# Reading a nanobody interface on prefoldin subunit beta

The starting design is a nanobody (VHH) that rests its CDR1 and CDR3 loops against the helices of its target, prefoldin subunit beta from Candidatus Altarchaeales. Every structure and every effect on binding described here comes from computation, not from an experiment.

Target sequence: MEMQDEVRNKIMQYQQMQEGLQYFMIQEQQLKSKISESEEALKKIENYNEGKIYAIVGRIMVETKKDETIAKLKEDKDIAEVRLKSMERQEAKLKEGITKLGTELQTFLQQAQPTQGGN

Starting nanobody: QVQLVESGGGLVQAGGSLRLSCAASGLYYDSSTIAWFRRAPGKEREFVAAIVWSSGTTYYADSVKGRFTISRDHAKNTVSLQMNSLRPEDTAVYYCAAVGYDLGDDADDDWLYPYWGQGTRVTVSA

This is the structural model for those sequences.
């Protein structure tokens, strides 16, 4: 009936929101790793004064200039930080929605079960 | 198990019109944002338009505002992009993307979309 369809739709929505949360958590981990890598590379390259510097481009290494590499690393880090903040904002909203829907579902499931007699 | 299938691409003369369609399966629409992005050869992917399914709220890139219209069809569970006054610079592969909740003002951020179609090619001749 309509109530069974409503509960079914809420379960589907809850599952879809959980899938969305997993997606954001994976993407956030990748962005955090990118930021950490860029920070580490910036620390190493700023102290590196005596040799040639190489960038990995796919499967090859290409000689690159220190100043251009620093600028690229800073740009990559800044982009990743902006994206991470955007994802964290959306994740927080999604977690609130998941919690609210989860509470509603628990209420519906309790109403569908036999009441336990008073002791 | 969400699948998005675009259709309606093709060759058209400048000033002409084209209508793209995106059919989604496995998606619970009422909580979803569906968007169009495009990628021209040698360029980065860029936002075109988005719609929040439940509210009908729409967002457009400045470059297409007034020329393109995004819409939804509740009966067919499809999202369409009506493209009018087409220009050669609109030549691109157009991708449908979706996420299972309302992105609001962040609907133009392509990294927030987990589900993507394979794309449909639009070529606008001078």

Residues are numbered sequentially along each chain, not by an antibody scheme. In CDR1, binder Tyr28 and Ser31 meet a target patch formed by Asn9, Gln13 and Gln16. CDR3 extends from target Gln16 across Tyr23 and Phe24 to a second helical stretch, between target Arg83 and Leu94.

Each round edits the parent sequence, meaning the best nanobody so far, and is judged against it.

## Round 1: Gly100Tyr and Pro114Tyr

Problem: In CDR3, Gly100 hydrogen-bonds through its backbone to target Gln16, and Pro114 rests on target Tyr23. What happens when both become tyrosine?

Solution: Predicted binding is weaker, so neither edit is kept. Tyr100 touches target Gln16 without the backbone bond, and Tyr114 meets target Gly20 and Tyr23. In CDR1, Tyr28 and Ser31 lose their hydrogen bonds. The added bulk may displace that loop, though neither edit can be blamed alone.

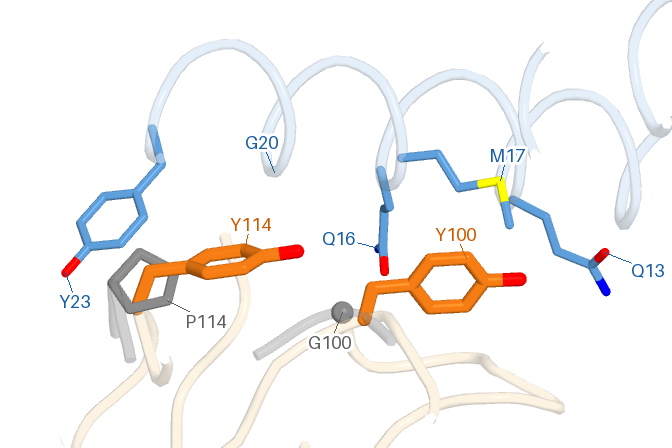
Gly100Tyr and Pro114Tyr near target Gln16, Gly20 and Tyr23, with old side chains gray, new ones orange and target residues blue. Dashes in these pictures mark polar contacts in a single prediction; the text follows the consensus of the predictions, so the two can differ.

## Round 2: Gly26Tyr and Asp109Asn

Problem: Gly26 in CDR1 grazes target Gln16, while Asp109 in CDR3 hydrogen-bonds to target Ser86. How do a ring at the first position and a neutral amide at the second fare?

Solution: Predicted binding is about the same, and the parent sequence stays. Tyr26 finds no lasting contact, and Asn109 only brushes target Ser86, suggesting that the lost hydrogen bond contributes little.

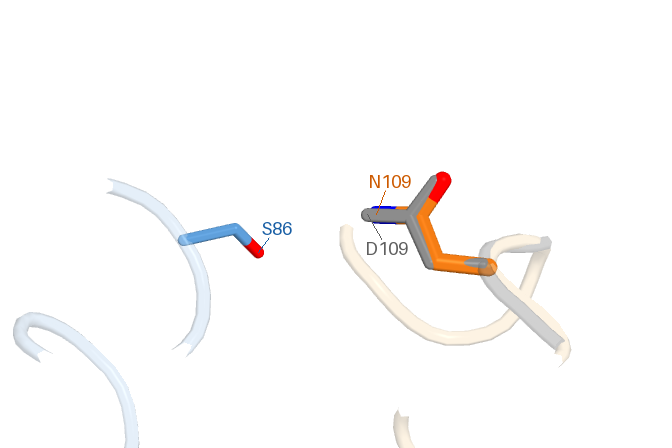
Asp109Asn beside target Ser86.

## Round 3: Tyr28Ser

Problem: Tyr28 in CDR1 lies against target Asn9 and Gln13, with its backbone bonded to target Gln16. What follows from shrinking it to serine?

Solution: The edit brings a predicted loss and is dropped. Ser28 keeps the backbone bond and touches target Met12, but gives up target Asn9 and Gln13. Binder Gly100 also loses its bond to target Gln16. A small polar side chain probably covers too little of this helix.

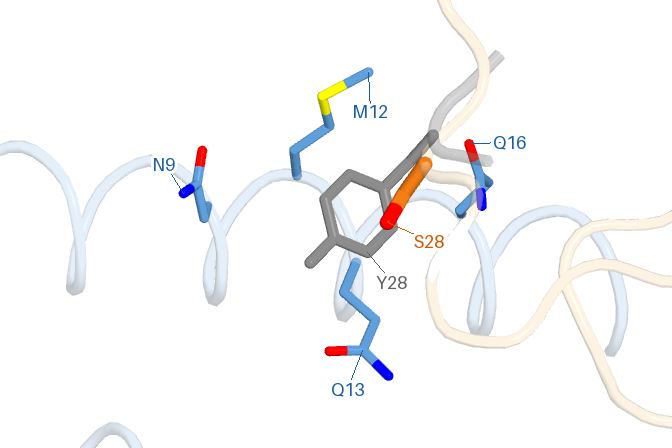
Tyr28Ser with target Asn9, Met12, Gln13 and Gln16.

## Round 4: Trp111Phe

Problem: Trp111 in CDR3 leans on target Arg83 and Met87, and its backbone bonds to target Tyr23. Does a smaller aromatic ring make a difference?

Solution: The prediction hardly moves, so the parent sequence stands. Phe111 keeps the same contacts, although binder Asp109 loses its bond to target Ser86. Tryptophan's full double ring appears unnecessary.

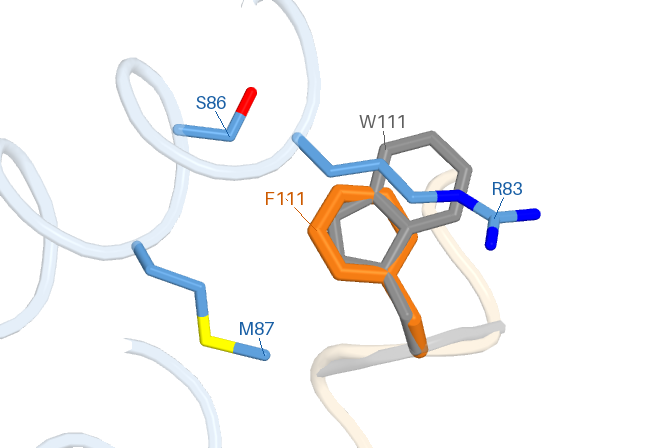
Trp111Phe against target Arg83, Ser86 and Met87.

## Round 5: Ser32Thr and Leu103Ile

Problem: Ser32 in CDR1 scarcely reaches target Gln16. Leu103 in CDR3 touches target Gln90 and bonds to it through the backbone. What do two conservative edits do?

Solution: There is no clear predicted change, and neither is carried forward. Ile103 preserves leucine's contacts and Thr32 gains a hydrogen bond to target Gln16. Meanwhile, binder Asp109 and Tyr115 lose their bonds to target Ser86 and Glu19, respectively, so the changes may offset each other.

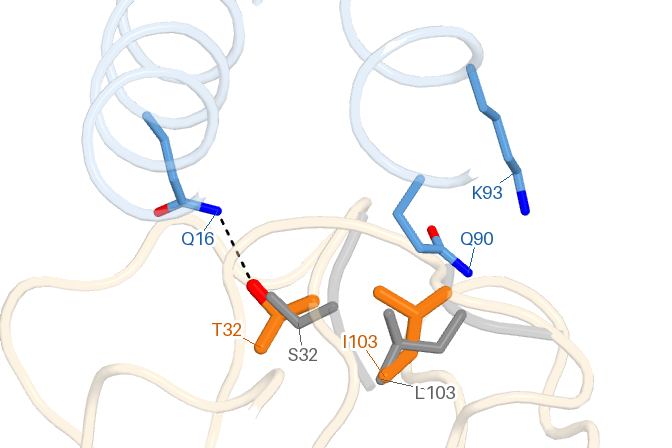
Ser32Thr and Leu103Ile with target Gln16, Gln90 and Lys93.

## Round 6: Ser31Thr

Problem: Ser31 in CDR1 both touches and hydrogen-bonds to target Gln13. What is the effect of threonine's extra methyl group?

Solution: Predicted binding holds level, and serine stays. Thr31 remains against target Gln13 without the hydrogen bond. That bond may be worth little, as is common where water can satisfy the same polar groups.

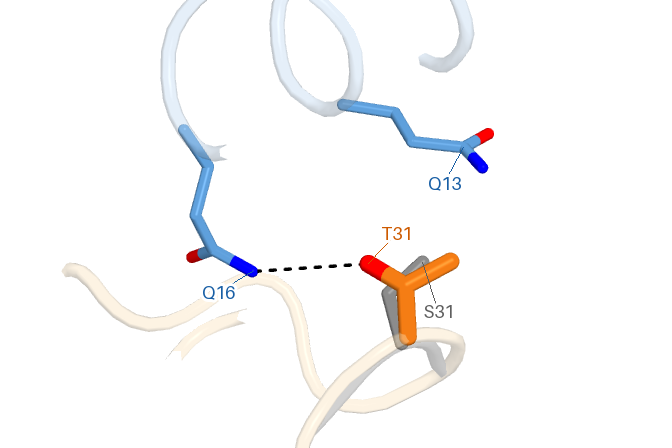
Ser31Thr near target Gln13 and Gln16.

## Round 7: Pro114Met

Problem: Pro114 in CDR3 sits on target Tyr23. How does a long, flexible methionine compare?

Solution: The two are about equal in predicted binding, so proline remains. Met114 reaches target Glu19 and Gly20 as well as Tyr23, while binder Ser31 loses its bond to target Gln13. The wider contact may only repay the cost of ordering a more flexible residue.

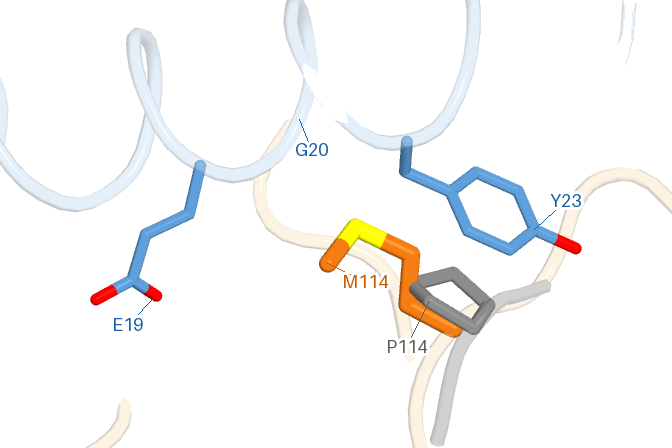
Pro114Met alongside target Glu19, Gly20 and Tyr23.

## Round 8: Gly100Leu

Problem: Gly100 in CDR3 offers target Gln16 a backbone hydrogen bond. What happens when it acquires a leucine side chain?

Solution: Predicted binding weakens, and the edit is set aside. Leu100 trades the bond for side-chain contact with target Gln16. Binder Gly26 and Tyr28 gain contacts there too, but Tyr28 leaves target Asn9 and binder Ser31 loses its bond to target Gln13. Leucine may be too long to fit without disturbing CDR1.

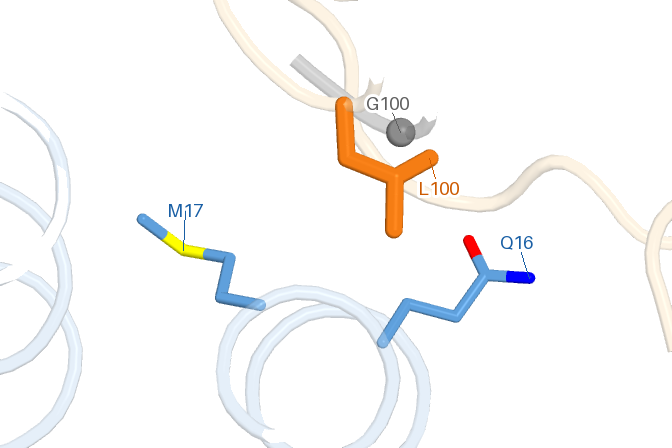
Gly100Leu next to target Gln16 and Met17.

## Round 9: Trp111Tyr and Pro114Val

Problem: In CDR3, the Trp111 side chain contacts target Arg83 and Met87, and Pro114 contacts target Tyr23. How do tyrosine and valine serve in their places?

Solution: The pair is roughly neutral for predicted binding and is not kept. Both residues retain the old contacts, and Tyr111 adds a hydrogen bond to target Ser86. Binder Asp109 and Gly100 lose their hydrogen bonds, so polar contacts seem to be reshuffled with no net benefit.

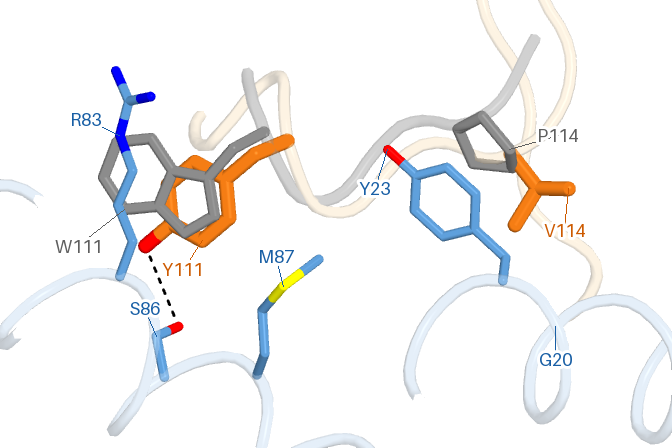
Trp111Tyr and Pro114Val with target Tyr23, Arg83, Ser86 and Met87.

## Round 10: Tyr28Val

Problem: Tyr28 in CDR1 covers target Asn9 and Gln13 and makes a backbone bond to target Gln16. What does valine do here?

Solution: Predicted binding is essentially unchanged, and tyrosine stays. Val28 keeps the backbone bond and nestles against target Met12, Gln13 and Gln16. Taken with the serine result, this suggests that the position needs nonpolar surface but not necessarily a ring.

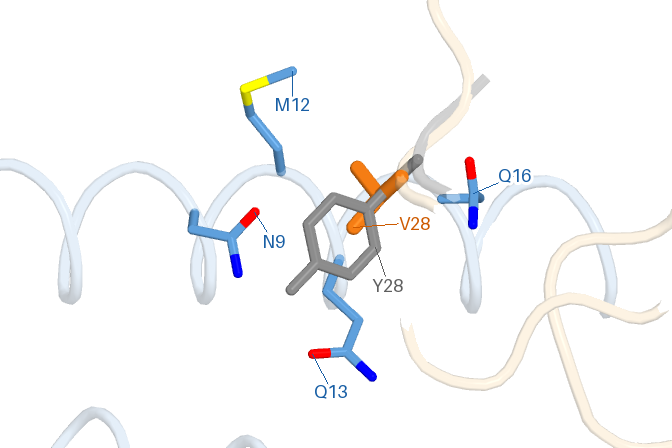
Tyr28Val among target Asn9, Met12, Gln13 and Gln16.

## Round 11: Ser31Tyr and Pro114Phe

Problem: Ser31 in CDR1 hydrogen-bonds to target Gln13, and Pro114 in CDR3 lies on target Tyr23. What if both become aromatic?

Solution: The result is a predicted loss, leaving the parent sequence as it is. Tyr31 touches target Gln13 without bonding to it, and Phe114 spreads over target Gly20, Tyr23 and Phe24. Binder Asp30 gains a backbone bond to target Gln13, while binder Gly100 loses its own to target Gln16. The rings may unsettle the loops, but their separate effects are unknown.

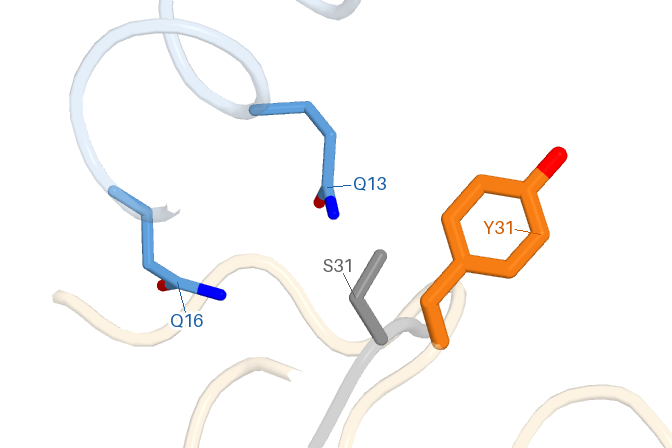
Ser31Tyr beside target Gln13 and Gln16.

## Round 12: Tyr29Leu and Trp111Leu

Problem: Tyr29 in CDR1 has no consistent contact with the target. Trp111 in CDR3 rests on target Arg83 and Met87. How does leucine fare at both positions?

Solution: Predicted binding is stronger, and both edits enter the parent sequence. Leu111 keeps tryptophan's contacts and also reaches target Leu31. Binder Asp109 gives up its bond to target Ser86 and, along with binder Asp110, forms a salt bridge to target Arg83. The smaller side chain may let these charges approach each other. Leu29 still makes no lasting contact, but nearby binder Leu27 now touches target Gln16, so an indirect contribution from CDR1 is possible.

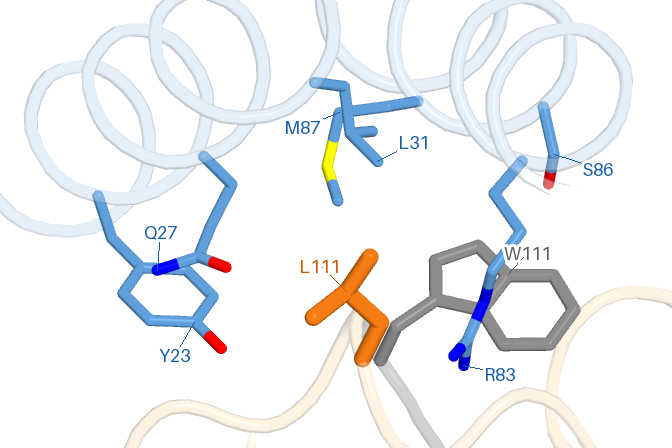
Trp111Leu with target Tyr23, Leu31, Arg83 and Met87.

## Round 13: Gly100Val

Problem: In the new parent sequence, Gly100 still bonds through its backbone to target Gln16. What does valine do at this CDR3 position?

Solution: It gives a predicted gain and is carried forward. Val100 exchanges the bond for contact with target Gln16 and Met17. Binder Val2 and the Gly26 backbone also engage target Gln16, although binder Leu27, Ser31 and Leu103 lose some packing. Compact valine plausibly fills a space too tight for leucine or tyrosine. Those were tried in an earlier parent sequence, however, so size may not be the whole explanation.

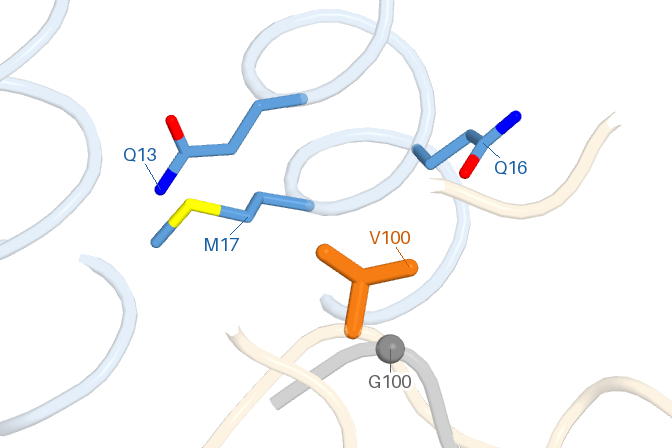
Gly100Val near target Gln13, Gln16 and Met17.

## Round 14: Val99Tyr and Tyr101Leu

Problem: In CDR3, Val99 only skims target Phe24. Tyr101 now lies against target Met17, Lys93 and Leu94, hydrogen-bonding to the Lys93 backbone. What happens when the first residue grows and the second shrinks?

Solution: Predicted binding strengthens, and both edits join the parent sequence. Tyr99 settles against target Phe24, while Leu101 keeps target Met17 and Leu94 and releases Lys93. Binder Leu103 regains its packing against target Gln90. The pair may match this hydrophobic patch more closely, though neither edit is tested alone.

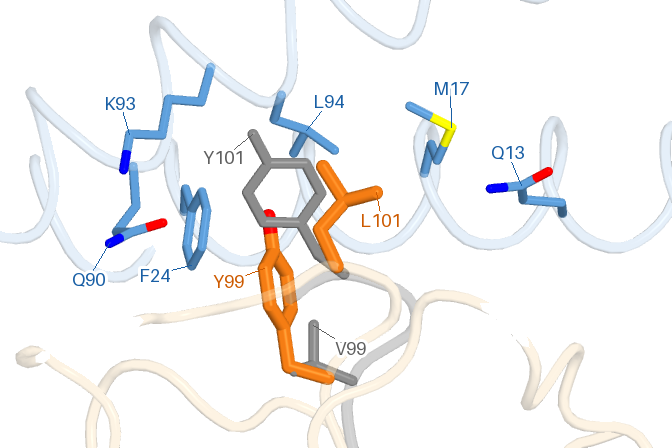
Val99Tyr and Tyr101Leu with target Met17, Phe24, Lys93 and Leu94.

## Round 15: Leu112Ser

Problem: Leu112 in CDR3 sits among target Phe24, Met87 and Gln90. What is the effect of a serine there?

Solution: Predicted binding is weaker, so leucine stays. Ser112 makes only glancing contact with the target, and binder Ser31 and Leu103 lose hydrogen bonds. A small polar residue probably leaves the nonpolar surface between the helical stretches poorly covered, and new contacts from binder Tyr99 and Asp106 do not compensate.

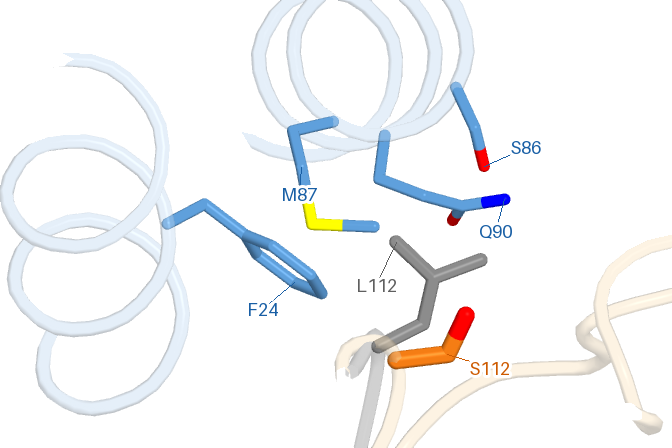
Leu112Ser facing target Phe24, Ser86, Met87 and Gln90.

## The best design

The best variant is the one from round 14, carrying Tyr29Leu, Val99Tyr, Gly100Val, Tyr101Leu and Trp111Leu. Its predicted binding is far stronger than that of the starting design, and its interface is modelled with confidence.

Final nanobody: QVQLVESGGGLVQAGGSLRLSCAASGLYLDSSTIAWFRRAPGKEREFVAAIVWSSGTTYYADSVKGRFTISRDHAKNTVSLQMNSLRPEDTAVYYCAAYVLDLGDDADDDLLYPYWGQGTRVTVSA

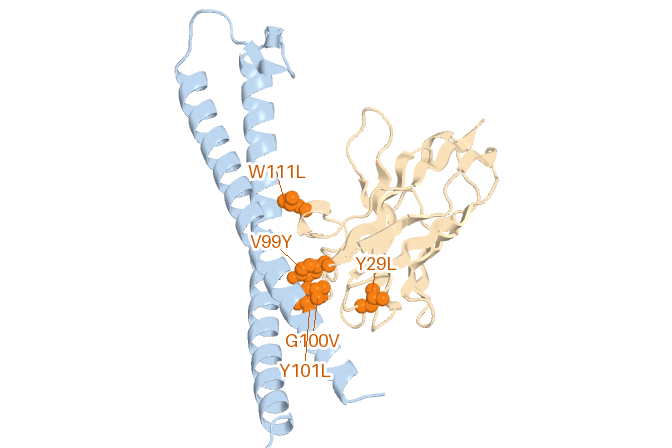
The whole final complex, with the target pale blue, the binder pale orange and side chains that differ from the start shown as orange spheres.

## What this target wants from a binder

The predictions favor a CDR3 that fits nonpolar side chains closely against both helical stretches. Binder Leu112 covers target Phe24 and Met87, and compact Val100 meets target Gln16 and Met17. Single edits support both choices. Paired edits support Tyr99 against target Phe24, Leu101 against target Met17 and Leu94, and Leu111 against target Leu31 and Met87.

Around this core, the favored design sets acidic residues opposite arginines: binder Asp106 at target Arg89, and binder Asp109 and Asp110 at target Arg83. It also bonds through its backbone to target Gln16, Tyr23 and Gln90. In CDR1, position 28 appears to need some nonpolar bulk, which either tyrosine or valine supplies.

The predictions disfavor serine at binder positions 28 and 112, and leucine at 100. Aromatic rings at binder positions 31, 100 and 114 also call for caution, though they appear only in paired edits. Overall, the predictions favor side chains sized to the available space over sheer bulk or any one peripheral hydrogen bond.